A leucine flanked by arginine and lysines sat at the heart of the binding site on the target, a periplasmic heavy metal sensor from Bacteroidia. The starting design, a 91-residue minibinder, covered it with hydrophobic side chains from helices 1 and 3. All structures and binding outcomes here were computed, not measured.

Target: MKTILSTLLLVFTLCISFSAESQNADRFPRLRERIAQAKLREIRLQLKLDQTTFEQFRPIYLKYEQEISGIDFRNLARLMKVNADSLSAEDADQLIVSQLETSKKLIHIREKYYKEFRTVLAPQQIIKLYQTEAELRKKVLQEIKKRMISR

Starting design: DEEEEEEEELEELFEEANEIFEMALKAFKSNDDGSVEEFPEVISMIMRLINKARRLKSSASSSISERLESLIEALLVMLEFVAEDLAFRLQ

In silico complex, binder last:
């Protein structure tokens, strides 16, 4: 009985150690998390949010970002560049329907989160949020270029 | 030798990536009035470079492969942000 208890404790300790090692296998989600945190810090500064408002805003923004990042926007670029004469009717239909579904998802997400943001921000601040986000996409790309591409 | 050739090819991919990043950033600036004409071409160039990087990575040494994975991660972020910006402007 005592030997069995010691064996179970040793197995439990090894499981904890193994879990810590696997944290380094997934680099892209960690990059995306660092980008999200950098965006949040800049939004707080640009909108001049006090601590209380920012803490209410943060979880809403992170969910919004997650839902936006789940949309595949690549079909928009394809639709704008494809040679229509080279498509079958079926392929053309699927491309158009796919683009329409993407647009509906985006509009739905924007409506949903406008209501959510209104629980902590004024409408004028939400306009500033959208303007800040456009600027942030540029700033984040500049930083990634500097850190990861330019040397 | 073969690793030296991989290094040269890798540097060419980074130079191409730098050019595409500059094009993307310029397109953001020139689209202040809502024009989106450059974005489809930039997105196409990003996707093509990702494919080139993945093909080289499949046969590269571990050192070169690590740098290619980092490059692919940067390109994926650029692709996502450029495509998002295009979608928001078309709303």

Each mutant was compared with the baseline, the best design so far, and only a substitution that improved on it was carried forward.

## Mutant 1: A74V

A74, on binder helix 3, rested against the target's M148. Under A74V, the interface was predicted to become weaker. Valine kept M148 and also reached target F18 and I144, so the added contacts brought no benefit. A side chain branched close to the backbone may have suited this helix less well than alanine.

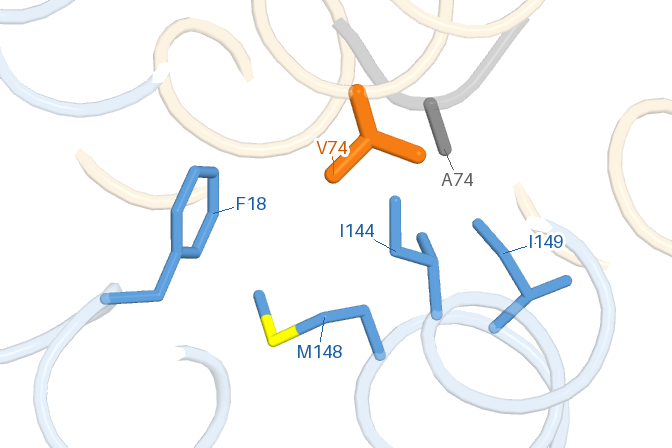
A74V near target F18, I144, M148 and I149, with the old side chain gray, the new one orange and target residues blue. The close-ups each come from a single predicted structure, whose polar contacts are dashed; the discussion ignores those that don't recur across predictions.

## Mutant 2: V82Y

V82, on binder helix 3, only grazed the target's central leucine, L141. With V82Y, predicted binding was greatly weakened relative to the baseline. No reliable pose emerged, so the cause was uncertain, though the tyrosine ring may have been too large for the space.

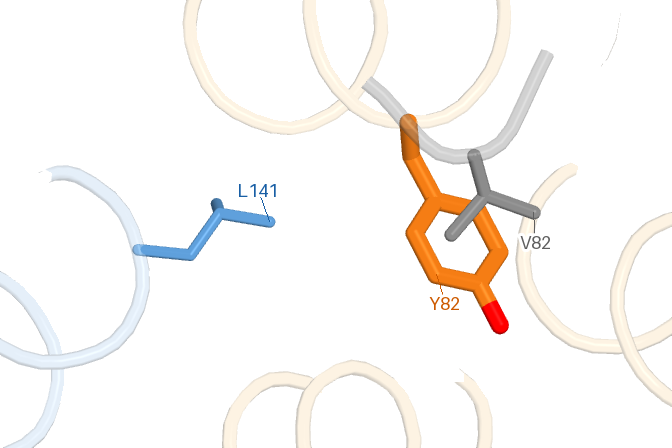
V82Y beside target L141.

## Mutant 3: L71M

Binder L71, also on helix 3, made glancing contact with target I149. L71M gave a large loss in predicted affinity. Methionine brushed M148 instead, and binder F81 gained target I35, but binder N18 lost its hydrogen bonds to K145 and S150. Even this conservative substitution may have disturbed how neighboring helix 1 was seated.

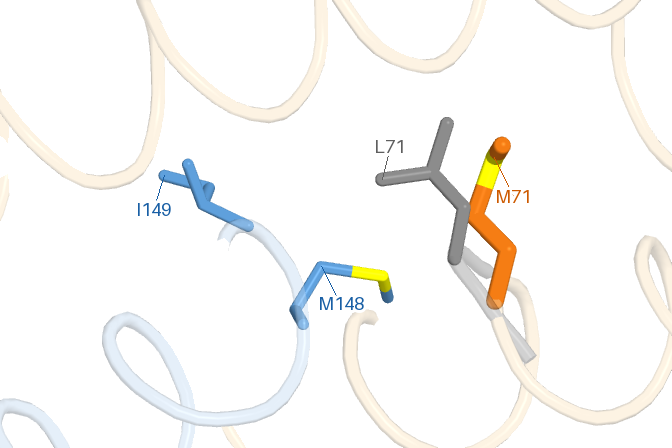
L71M with target M148 and I149.

## Mutant 4: N18R

N18, on binder helix 1, formed hydrogen bonds with target K145 and S150. The computed outcome of N18R for engagement of the target was a loss. Arginine made neither bond and merely skimmed M148 and I149, while binder F14, A17 and F21 all lost their hold on I149. A long, positive side chain probably sat poorly beside K145.

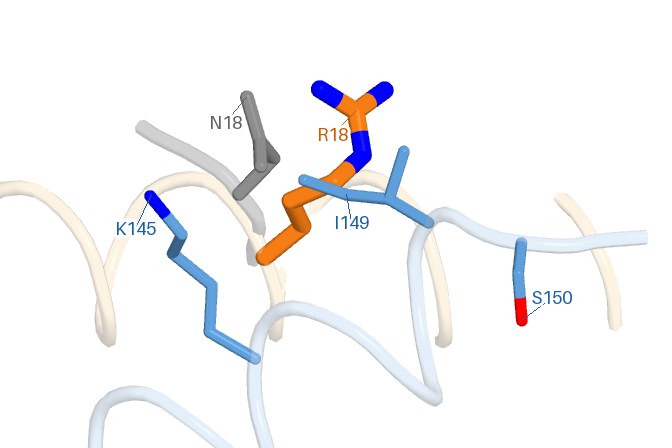
N18R with target K145, I149 and S150.

## Mutant 5: F81D

F81, on binder helix 3, lay against target R137, V140 and L141. Under F81D, the modelled interface became weaker. Aspartate still touched R137 and V140 but lost L141, and the pose shifted. A negative charge near arginine apparently could not replace the ring's hydrophobic coverage.

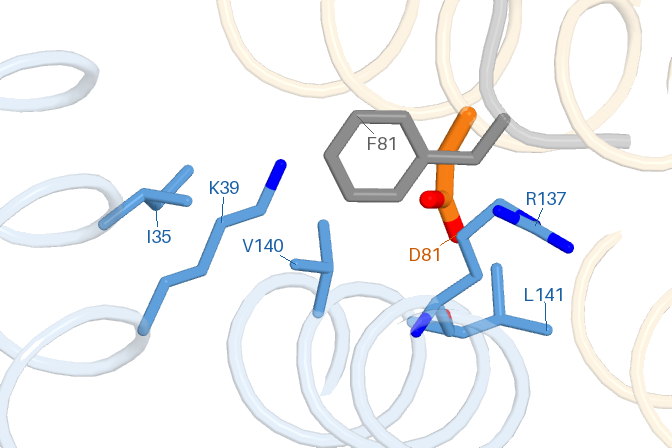
F81D among target I35, K39, R137, V140 and L141.

## Mutant 6: F14L

Binder F14, on helix 1, leaned on target I149. Binding was predicted to weaken with F14L relative to the baseline. Leucine made only faint contact with M148 and I149, suggesting that this position needed the reach of the ring as well as its hydrophobicity.

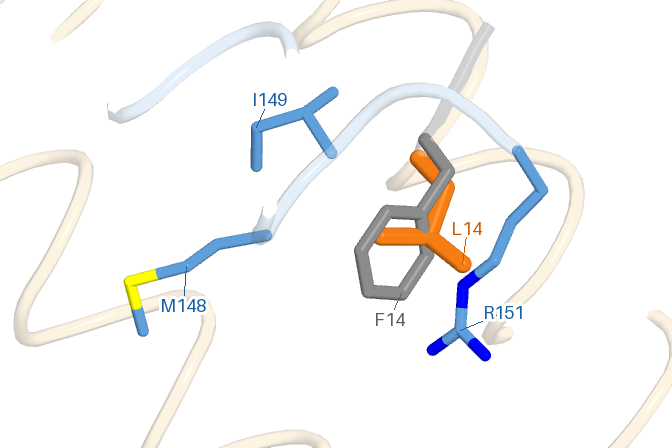
F14L near target M148, I149 and R151.

## Mutant 7: F28E

The binder's F28, on helix 1, covered target R137, K138 and L141. F28E brought a steep drop in predicted affinity. The binder could not be placed with confidence, leaving no contacts to interpret. Although R137 and K138 are positive, their hydrocarbon stems, together with L141, may have called for a nonpolar partner.

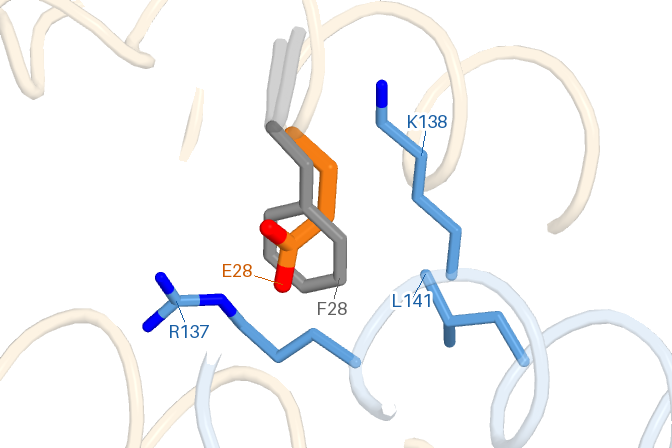
F28E with target R137, K138 and L141.

## Mutant 8: A74I

Binder position 74 still held alanine, in contact with target M148. The predicted effect of A74I on engagement was a loss. Isoleucine reached both I144 and M148, but along the same helix binder E73 lost its salt bridge to R27, L76 left target F28, and V77 left I144. As with valine, a larger branched side chain seemed to fit less well than a methyl group.

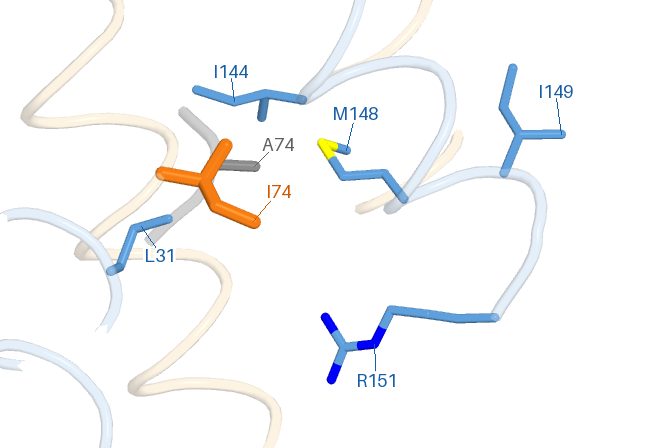
A74I among target L31, I144, M148, I149 and R151.

## Mutant 9: E80Y

E80, on binder helix 3, formed a salt bridge with target R32 and touched S69. Under E80Y, the interface was expected to become weaker. Tyrosine lay against R32 and I35 and hydrogen-bonded to K39 and E65, but the pose moved, and helix 1 lost contacts with target I149 and K145. The new interactions probably did not repay that displacement and the missing salt bridge.

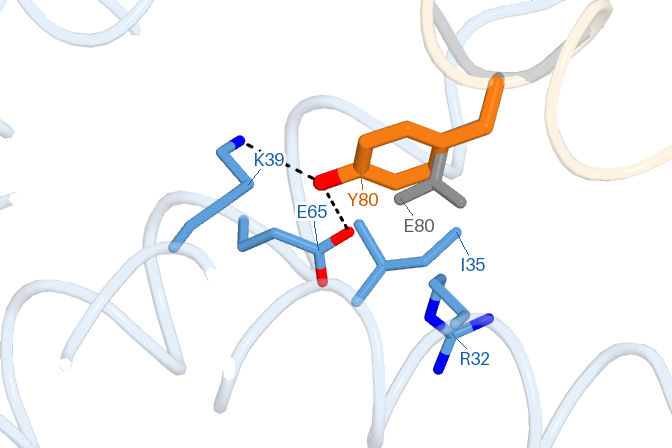
E80Y with target R32, I35, K39 and E65, the old binder overlaid on the new pose.

## Mutant 10: E73N

Binder E73, on helix 3, touched the target's R27 and F28 and formed a salt bridge with the arginine. With E73N, predicted binding improved, and this mutant became the baseline. Asparagine retained only target F28, while binder E84 took over from F88 in contacting R137. The contacts did not clearly explain the gain, but the salt bridge was evidently dispensable.

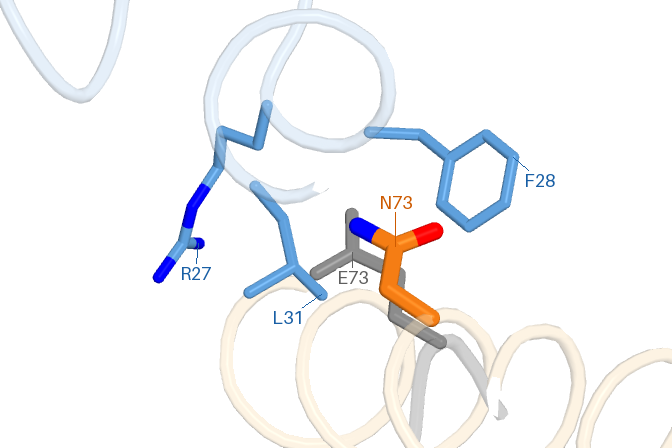
E73N beside target R27, F28 and L31.

## Mutant 11: S70D

S70, on binder helix 3, scarcely reached target M148. Adding S70D to the E73N baseline left predicted affinity about level, and it was not kept. Aspartate formed a salt bridge with R27, and target R137 traded binder E84 for F88 again. The new charge pair may have returned little more than the cost of shedding water.

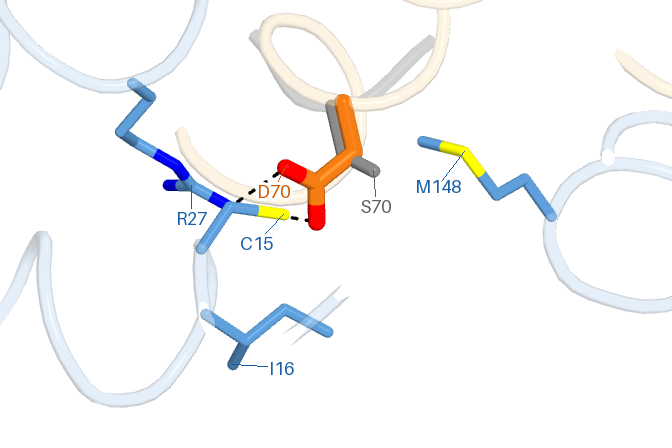
S70D near target C15, I16, R27 and M148.

## Mutant 12: Q91F

Q91, in the loop at the binder's C terminus, rested on target L106. For modelled engagement of the target, the outcome of Q91F was a large loss. Phenylalanine met S103 instead, and contacts from binder P40 to A77 and from E84 to R137 disappeared. The rigid ring may not have fitted where glutamine lay, though these modest changes hardly explained so large a drop.

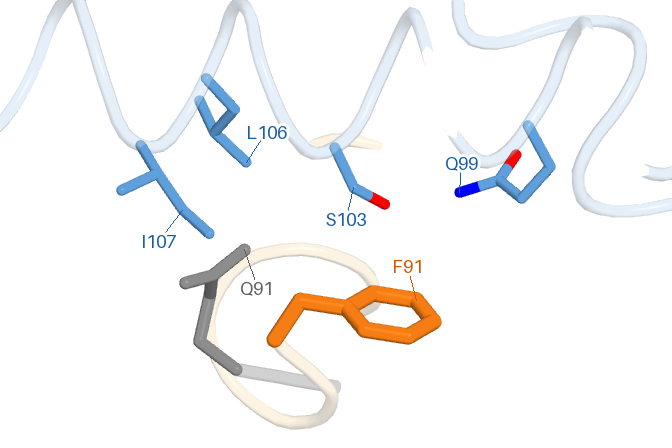
Q91F with target Q99, S103, L106 and I107.

## Mutant 13: F28M

The binder's F28 still lay across target R137, K138 and L141. Under F28M, the interface was predicted to become stronger, and the substitution joined E73N in the baseline. Methionine kept the same partners, and binder S44 on helix 2 gained a hydrogen bond to K81. A flexible side chain may have settled better than the ring while preserving the nonpolar character that glutamate lacked.

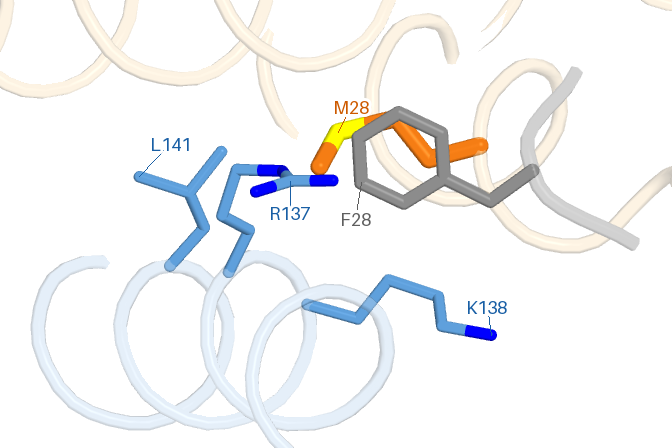
F28M with target R137, K138 and L141.

## Mutant 14: F81N

In this baseline, binder F81 touched target I35 as well as R137, V140 and L141. F81N weakened computed binding by comparison. Asparagine held all but I35, while binder N18 lost its bond to S150 and E22 its packing against K145. Together with F81D, this suggested that small polar residues, charged or not, were poor replacements for the ring.

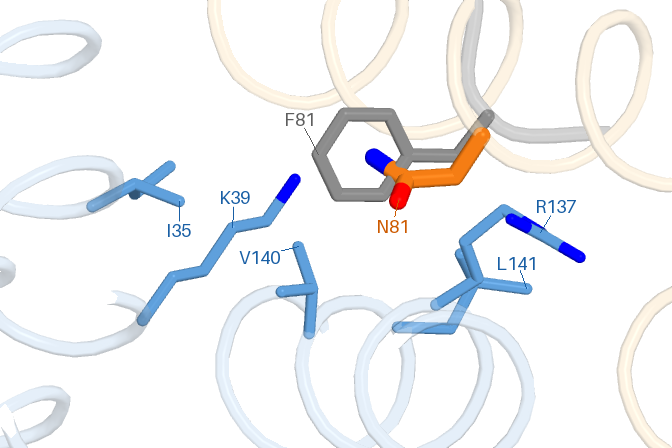
F81N among target I35, K39, R137, V140 and L141.

## Mutant 15: N18D

Binder N18 remained hydrogen-bonded to target K145 and S150 in the baseline. N18D gave approximate parity in predicted affinity and was not carried forward. Aspartate kept the S150 bond, touched I149 and formed a salt bridge with K145. Given the result with arginine, a short hydrogen-bond acceptor seemed to matter more than a negative charge.

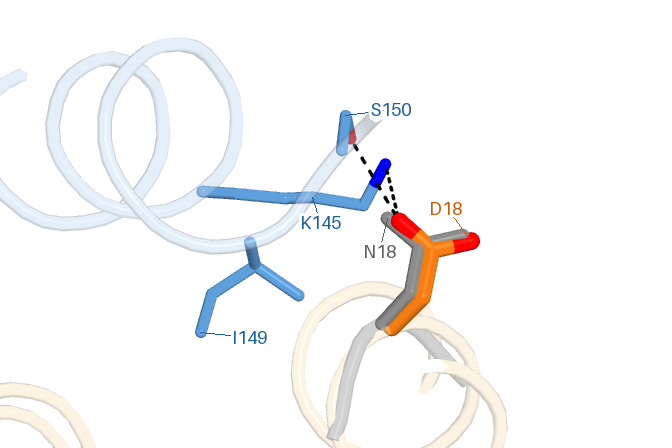
N18D with target K145, I149 and S150.

## The resulting design

The best design was F28M+E73N, with a confidently modelled interface and far better predicted binding than the start.

Final design: DEEEEEEEELEELFEEANEIFEMALKAMKSNDDGSVEEFPEVISMIMRLINKARRLKSSASSSISERLESLINALLVMLEFVAEDLAFRLQ

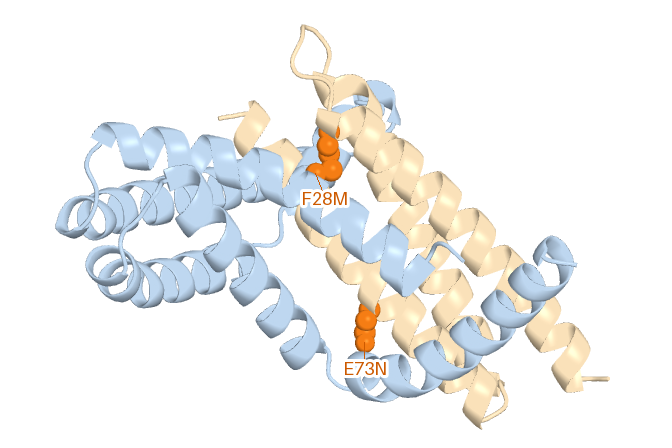
The final complex, with the target pale blue, the binder pale orange and the F28M+E73N side chains as orange spheres.

The predictions favored hydrophobic coverage of the target helix from R137 to I149. Binder F21, L25, M28, M78 and F81 surrounded L141, while F14, A17 and F21 met I149. Among the residues tried, phenylalanine did best at binder positions 14 and 81, methionine at 28 and alanine at 74. Binder P40, A83, L86 and A87 covered a second patch, from target F73 to K81, but were not varied.

Around this core, the predictions favored asparagine or aspartate at binder position 18, facing K145 and S150, glutamate at 80, facing R32, and asparagine at 73, with no need for a salt bridge to R27. They disfavored small polar residues at 81, glutamate at 28, arginine at 18, branched side chains at 74, methionine at 71, and the aromatic rings tried at 80, 82 and 91.